# Fitting a helical minibinder to a DUF7674 protein

A site that mixes hydrophobic side chains, polar amides and charges poses a chemical problem. A binder has to cover the greasy surfaces while offering new partners to the polar groups it takes away from water, all without crowding either backbone. Here the site belonged to a DUF7674 domain-containing protein from Paenibacillus, and the binder was a helical miniprotein of 89 residues.

Target sequence: MSTWRRKAIENFSIKFGPMHHDSIYEVFRTLLEMVVEAHKNKDENLLKDIYDYAEWCSDQKAHDLWNAAGVSFYEHLIDSEITLKSIPYWIKPEIFMNIKGLLQWRLKSEEDFRRLVDCYNKVNGTNIEY

Starting binder sequence: MTNSERIREILEEARAARAEVLKKKSFSRFGLAAAFQWLIDLAESALARAERVESGEEEDDDETRRDLRFMIEALRYALRERRERLAEL

Predicted structure:
């Protein structure tokens, strides 16, 4: 059993098999739904577990886990207002710099994108460019 | 078609679409070009894995077959989303 499957089972009770989750992409789609609810409920332990899992994927030597986290989880954080507003507080600067383009294309509005970057820089004391 | 052939098809489409994006006069062109590059990088990683499995360098078991199948489906979905946005520019 792969480590990312084991972590998904242990941390989130995700099930695998032909009738369930069979890929890292489906894991992230489930985690995206869960993170929205966790923010609504202010469930900080679950929030930490979810963001740590995505971060763990981003640190792996296998770039496929990092790329899947970006495409299936990180870029979708702008789909809900509650997760969009949470990005400056939960996404590390090195990750934010790497995913910035993903957030930009999905936001559609130049003003909204610049506002996100400005807010990120204010919260984190960074100077990330647009 | 083999998995590597399917992934190469996605790569060709993504690379062509990325080049098209960069010709646009939209503020979004660089962000969308980056979004296609993320997809390209992911597809290149998937291709390398598919080729290792097809050559026998990596185990070809039920789990691996399902992983590659779902990876290709996710790549197709992500490609479609990005191309739909490109059509809006």
């Amino acid at each position: 059993m792969s480590t990312w499957r084991r972590k998904a089972i242990e941390n989130f009770s995700i099930k695998f098999g032909p009738m369930h989750h069979d890929s890292i992409y489906e894991v992230f789609r489930t985690l995206l739904e869960m993170v929205v609810e966790a923010h609504k409920n202010k469930d900080e332990n679950l929030l930490k577990d979810i963001y740590d899992y995505a971060e763990w994927c981003s640190d792996q030597k296998a770039h496929d886990l990092w790329n899947a986290a970006g495409v299936s989880f990180y870029e979708h954080l702008i789909d809900s207002e509650i997760t969009l507003k949470s990005i400056p507080y939960w996404i590390k600067p090195e990750i934010f710099m790497n995913i910035k383009g993903l957030l930009q294309w999905r936001l559609k509005s130049e003003e909204d994108f610049r506002r996100l970057v400005d807010c990120y820089n204010k919260v984190n004391g960074t100077n990330i460019e647009y | 078609m083999t998995n590597s052939e399917r992934i190469r098809e996605i790569l060709e489409e993504a690379r062509a679409a990325r080049a098209e994006v960069l010709k646009k006069k939209s503020f979004s062109r660089f962000g969308l070009a980056a979004a296609f590059q993320w997809l390209i990088d992911l597809a290149e990683s998937a291709l390398a894995r598919a080729e290792r499995v097809e050559s026998g360098e990596e185990e070809d078991d039920d789990e691996t077959r399902r992983d590659l199948r779902f990876m290709i489906e996710a790549l197709r979905y992500a490609l479609r989303e990005r191309r739909e946005r490109l059509a809006e520019l």

All structures and changes in binding were computed predictions, with nothing measured in the lab. Every mutation was in the binder, and each mutant was built on the best design so far and compared with it.

## D67E and R82Q

When D67E and R82Q were introduced into the starting design, predicted binding was greatly weakened. On the binder's third helix, D67 had formed a salt bridge with target R5, while R82 had paired with target E75 and rested against target W105. Glutamate kept the first charge on a longer arm, and glutamine removed the second. The mutant could not be placed reliably on the target, so there were no new contacts to explain the loss. The starting design was retained.

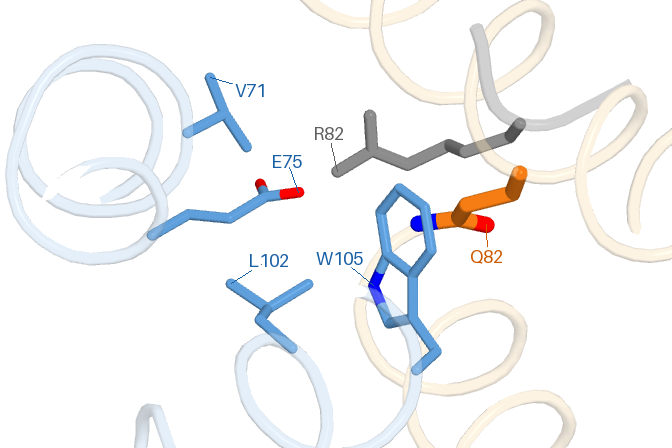
R82Q is shown near target V71, E75, L102 and W105, with the old side chain gray, the new one orange and target residues blue. Only one of the repeated predictions is pictured each time, with dashes for its possible hydrogen bonds; a bond that most other predictions lack is treated as absent in the text.

## S45W

Introduced into this binder, S45W greatly improved predicted binding. The serine, on the second helix, had touched only target D64, whereas tryptophan spread across target A62, H63 and D64. Binder L42 also gained contact with target H63, and binder M71 with target D64, though a few contacts elsewhere disappeared. The broad indole ring probably buried surface that serine could not reach. S45W was carried forward.

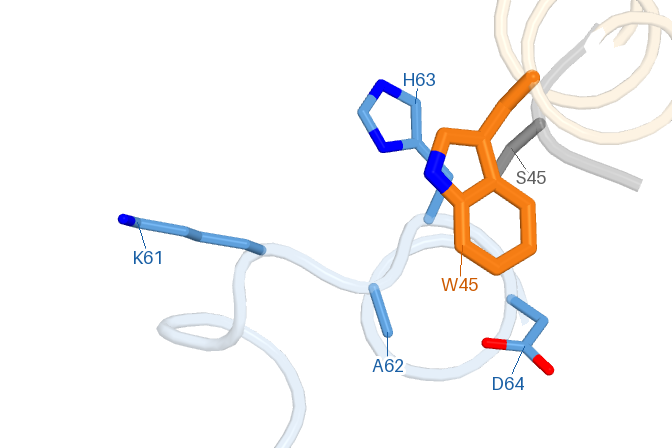
S45W is shown with target K61, A62, H63 and D64.

## F27Y and A78Q

With F27Y and A78Q, the binder's modelled hold on the target tightened. In a binder loop, F27 had lain against target Q104, E110 and F113. Tyrosine kept the first two contacts and added a hydrogen bond to Q104. On the third helix, A78 had had no steady partner, but glutamine reached target V71 and hydrogen-bonded to target N67. Either new pairing with a target amide could have helped, and both mutations were kept.

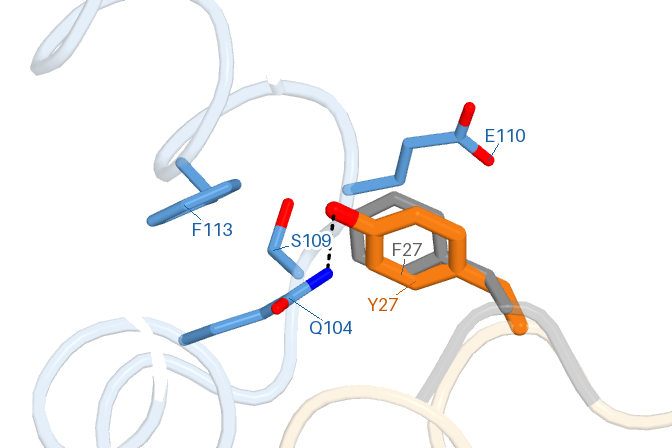
F27Y is shown with target Q104, S109, E110 and F113.

## Y27N and W38V

Y27N and W38V together were predicted to leave the target more weakly held. Binder W38, on the second helix, had nestled among target W66, N67, G70, I99 and L102, of which valine reached only L102. Binder N27 still touched target E110 but let go of Q104. Emptying a largely hydrophobic pocket was a plausible cost, although the two mutations were not separated. Neither was kept.

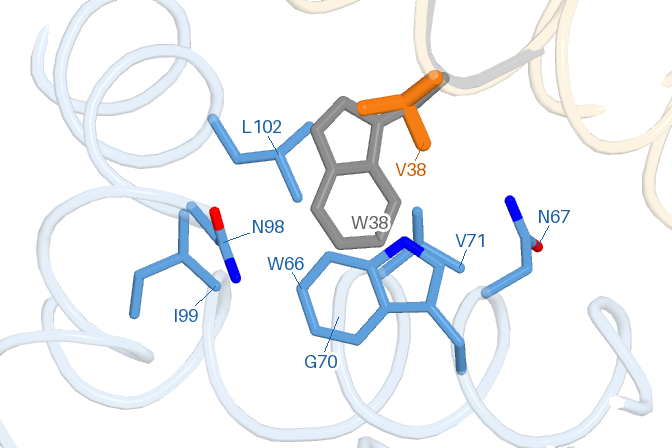
W38V is shown among target residues including W66, N67, G70, I99 and L102.

## K23S and E73R

Once K23S and E73R were in place, the binder was predicted to bind about as before. Neither position, on the first and third helices respectively, made steady contact with the target before or after mutation, which probably explained why their charges mattered so little. The best design so far was unchanged.

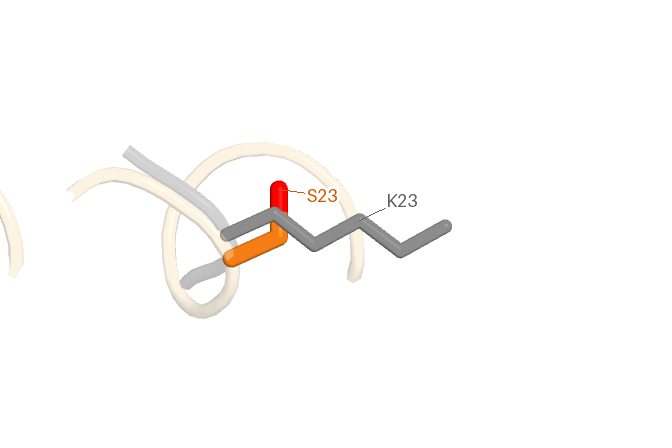
K23S is shown with no target residue close enough to be drawn.

## F30Y and G31N

Against the best design so far, F30Y with G31N lost on predicted binding. On the second helix, F30 had grazed target Q104, and tyrosine found no steady partner. Binder G31 had just brushed target G101, Q104 and W105, whereas asparagine pressed against K100, G101 and Q104. Meanwhile binder Y27 lost its packing against target Q104, and binder A34 against target G101. A side chain at position 31 may have disturbed a close fit, though F30Y could have contributed. Both were dropped.

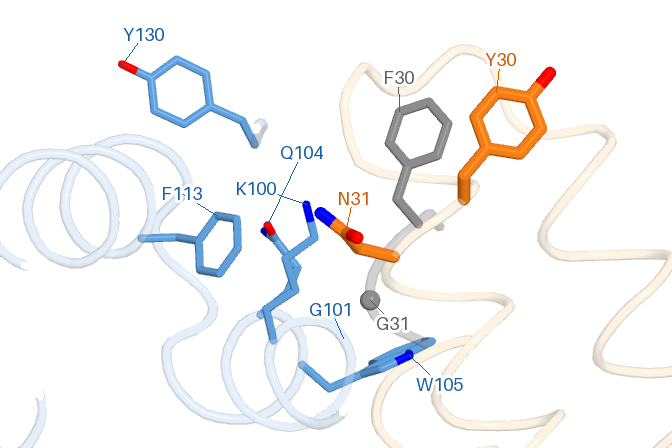
G31N and F30Y are shown near target residues including K100, G101, Q104 and W105.

## F70T and A74Y

When F70T and A74Y were introduced, computed binding was left essentially unchanged. On the third helix, position 70 traded target D22 and S23 for Y25. Tyrosine at 74 kept alanine's contact with target Y25, reached V71 and hydrogen-bonded to S72. However, binder Q78 lost its hydrogen bond to target N67, so gains and losses may have cancelled. The pair was not adopted.

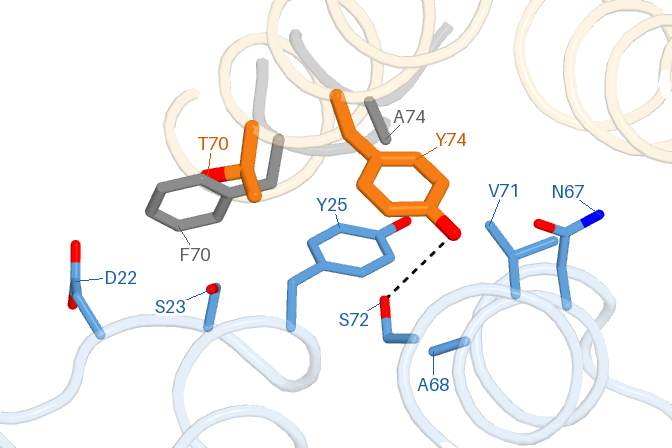
A74Y and F70T are shown near target residues including D22, S23, Y25, V71 and S72.

## E81R

Placed in this binder, E81R had no clear effect on predicted binding. The glutamate, on the third helix, had leaned on target W105 near the similarly negative E75. Arginine instead sat near the positive target R106, and binder R82 lost its salt bridge to target E75. With both charges nearby on the target, the reversal may have swapped one repulsion for another. E81 stayed.

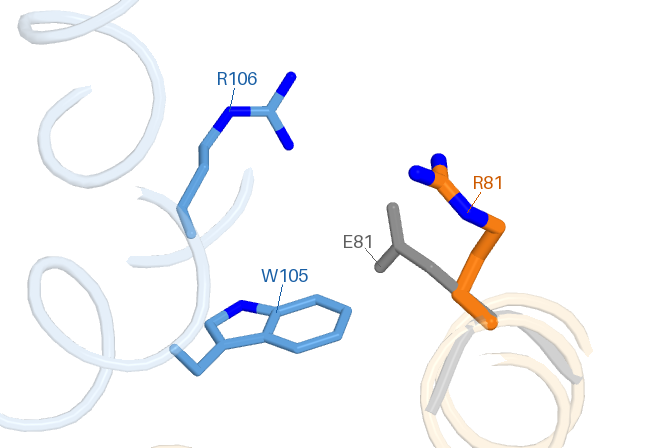
E81R is shown with target W105 and R106.

## M71N and E81M

With M71N and E81M, the modelled hold was about the same. Both third-helix positions kept only faint versions of earlier contacts, 71 with target D64 and 81 with target W105. Methionine also removed the negative charge near target E75. That relief may have offset the lost packing, or neither position may have contributed much. Neither mutation was carried forward.

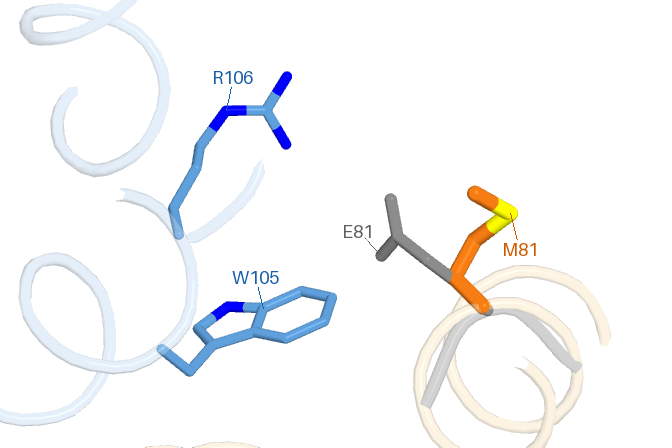
E81M is shown with target W105 and R106.

## G31Q

Had G31Q been adopted, the target would have been held far more weakly, according to the prediction. Where glycine had only skimmed the surface, glutamine lay against target G101 and Q104 and hydrogen-bonded to the latter. Yet binder Y27 and A34 again lost their packing against the target. This single mutation suggested that the room left by glycine was worth more than an added hydrogen bond, and G31 stayed.

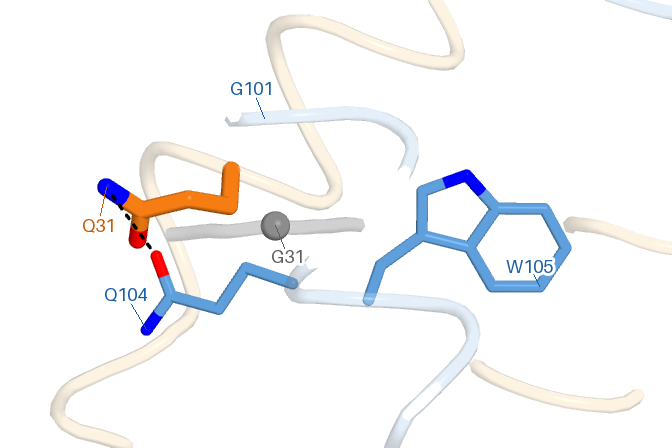
G31Q is shown with target G101, Q104 and W105.

## G31E and A35G

Once it carried G31E and A35G, the binder was predicted to bind far more loosely. Glutamate made fuller contact with target Q104 and W105 than glycine had and hydrogen-bonded to Q104, but binder Y27 lost its contacts with target Q104 and E110. One helical turn along, removing the methyl group of binder A35 reduced its packing on target W105 to a light touch. Crowding at one position and a gap at the other could both have hurt, as could glycine's weak preference for helices. The pair was discarded.

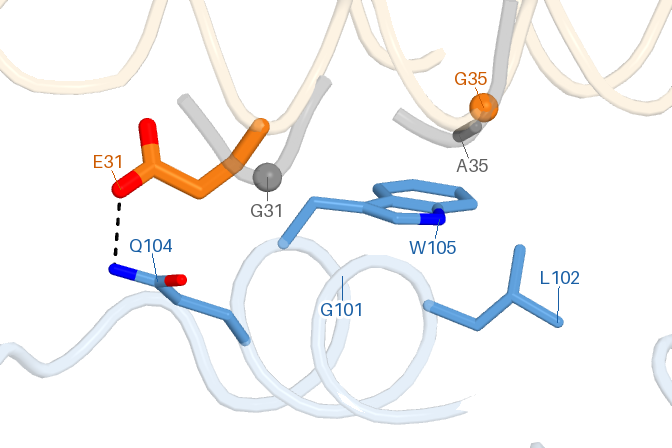
G31E and A35G are shown with target G101, L102, Q104 and W105.

## G31W and W45T

Against the best design so far, G31W with W45T lost heavily on predicted binding. It put the largest side chain where glycine had approached the target helix, and removed the ring that had covered target A62 and H63. No trustworthy arrangement of the complex emerged, so contacts could not apportion the loss. Neither mutation was kept.

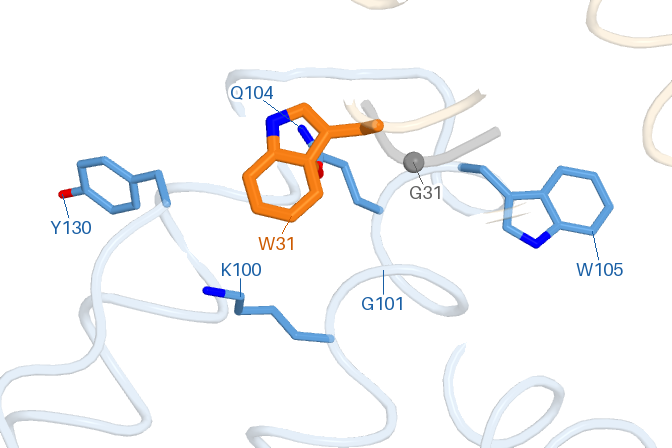
G31W is shown with target K100, G101, Q104, W105 and Y130.

## W45V

When W45V was introduced, predicted binding was weakened. Valine retained tryptophan's contact with target H63 but not A62, and binder L42 also parted from target H63. Hydrophobic character alone seemed insufficient here, with the reach of the flat ring probably counting too. W45 stayed.

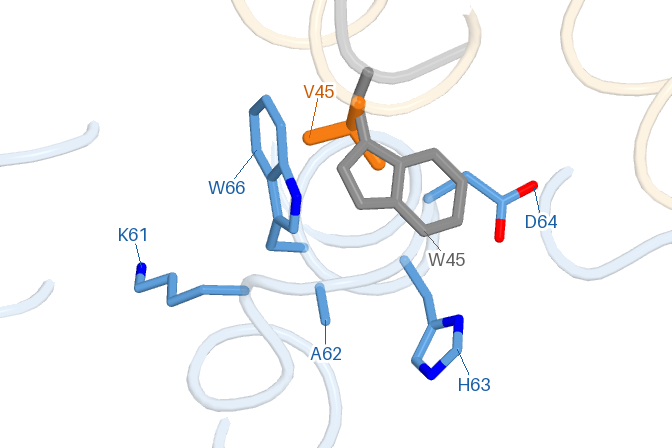
W45V is shown with target K61, A62, H63, D64 and W66.

## A35W

Introduced into this binder, A35W severely impaired predicted binding. Alanine had sat against target W105. Tryptophan touched target E75, L102 and W105 and hydrogen-bonded to E75, but other binder residues lost their target partners: A34 lost G101, E81 lost W105, and R82 lost its salt bridge to E75. The ring apparently intruded on a region that was already well filled. A35 stayed.

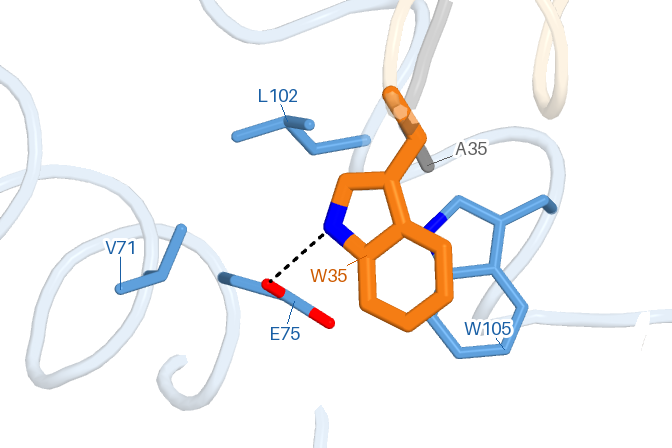
A35W is shown with target V71, E75, L102 and W105.

## Y27R

With Y27R, the computed hold was essentially unchanged. Arginine kept the loop's contact with target E110, gave up tyrosine's packing and hydrogen bond with target Q104, and came near the positive target R114. New interactions may have compensated, as the backbone of binder G31 hydrogen-bonded to target Q104 and binder E81 paired with target R106. Y27 was retained, though its ring appeared replaceable.

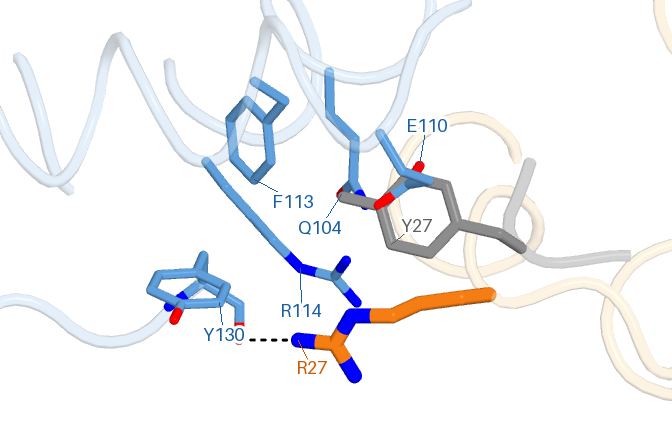
Y27R is shown with target Q104, E110, F113, R114 and Y130.

## S28P and F70A

Adopting S28P and F70A was predicted to leave the target more tightly held. In the binder loop, serine had only grazed target K108, whereas proline settled against target Q104 and W105. Neighbouring binder Y27 exchanged its earlier hydrogen bond to target Q104 for bonds to the backbone of target Q104 and L107. Alanine at 70 gave up phenylalanine's packing on target D22 and S23, just brushing S23 and Y25. Proline's rigidity may have helped seat the loop, but its effect was not isolated. Both mutations were carried forward.

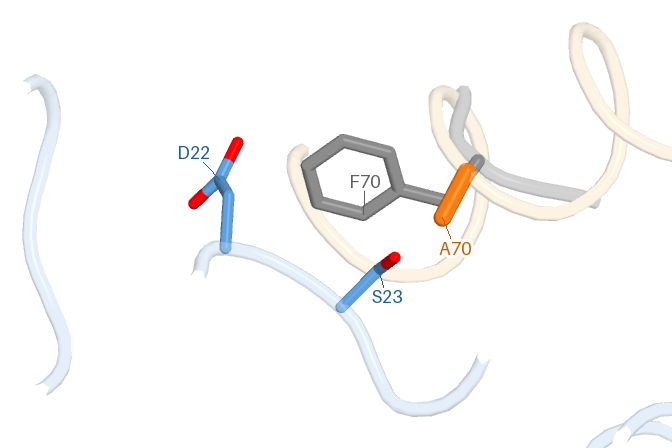
F70A is shown with target D22 and S23.

## R82H

Against the best design so far, R82H roughly tied on predicted binding. Histidine kept arginine's contact with target W105 but lacked its salt bridge to target E75, suggesting that this charge pair added little in this design. R82 stayed.

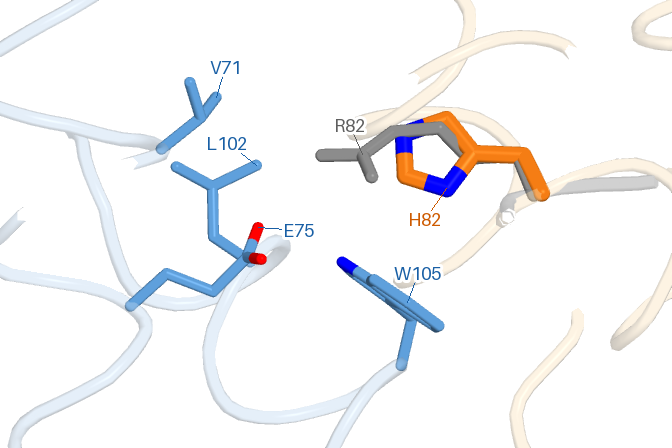
R82H is shown with target V71, E75, L102 and W105.

## The resulting design

The best design overall carried F27Y, S28P, S45W, F70A and A78Q, and was predicted to bind far better than the starting design.

Final binder sequence: MTNSERIREILEEARAARAEVLKKKSYPRFGLAAAFQWLIDLAEWALARAERVESGEEEDDDETRRDLRAMIEALRYQLRERRERLAEL

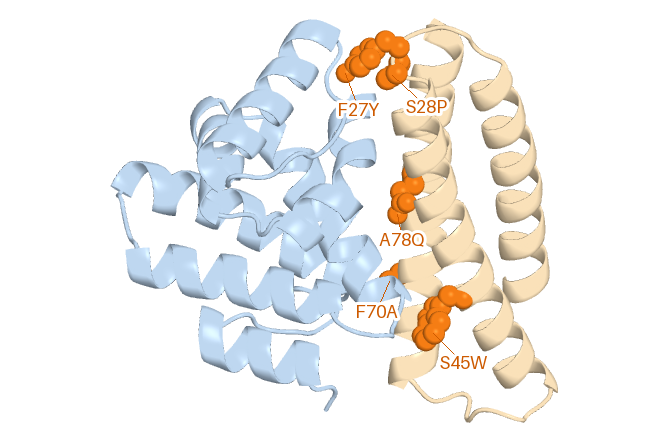
The whole final complex is shown with the target pale blue, the binder pale orange and side chains that differ from the start as orange spheres.

## What this target wanted from a binder

The predictions favored a second helix with large and small residues in particular places. Binder W38 filled the pocket around target W66, I99 and L102, although it was only ever changed alongside another residue. At binder position 45, tryptophan covered target A62 and H63 and outperformed serine and valine. Facing target G101, Q104 and W105, the favored binder residues were glycine at 31 and alanine at 35.

Around this core, the predictions favored binder Y27 and P28 beside target Q104, and binder Q78 hydrogen-bonding to target N67, though each arrived in a double mutant and arginine also served at 27. Binder E63 and D67 paired with target R5, and binder R66 with target D22, but these salt bridges were not tested individually. Binder positions 23, 70, 71, 73, 74 and 81 tolerated the mutants tried, and 82 accepted histidine.

The changes to avoid, by these predictions, were adding a side chain at 31, adding bulk at 35, shrinking either tryptophan, and combining D67E with R82Q. A new contact or hydrogen bond was no guarantee of better predicted binding when it came at the expense of the surrounding fit.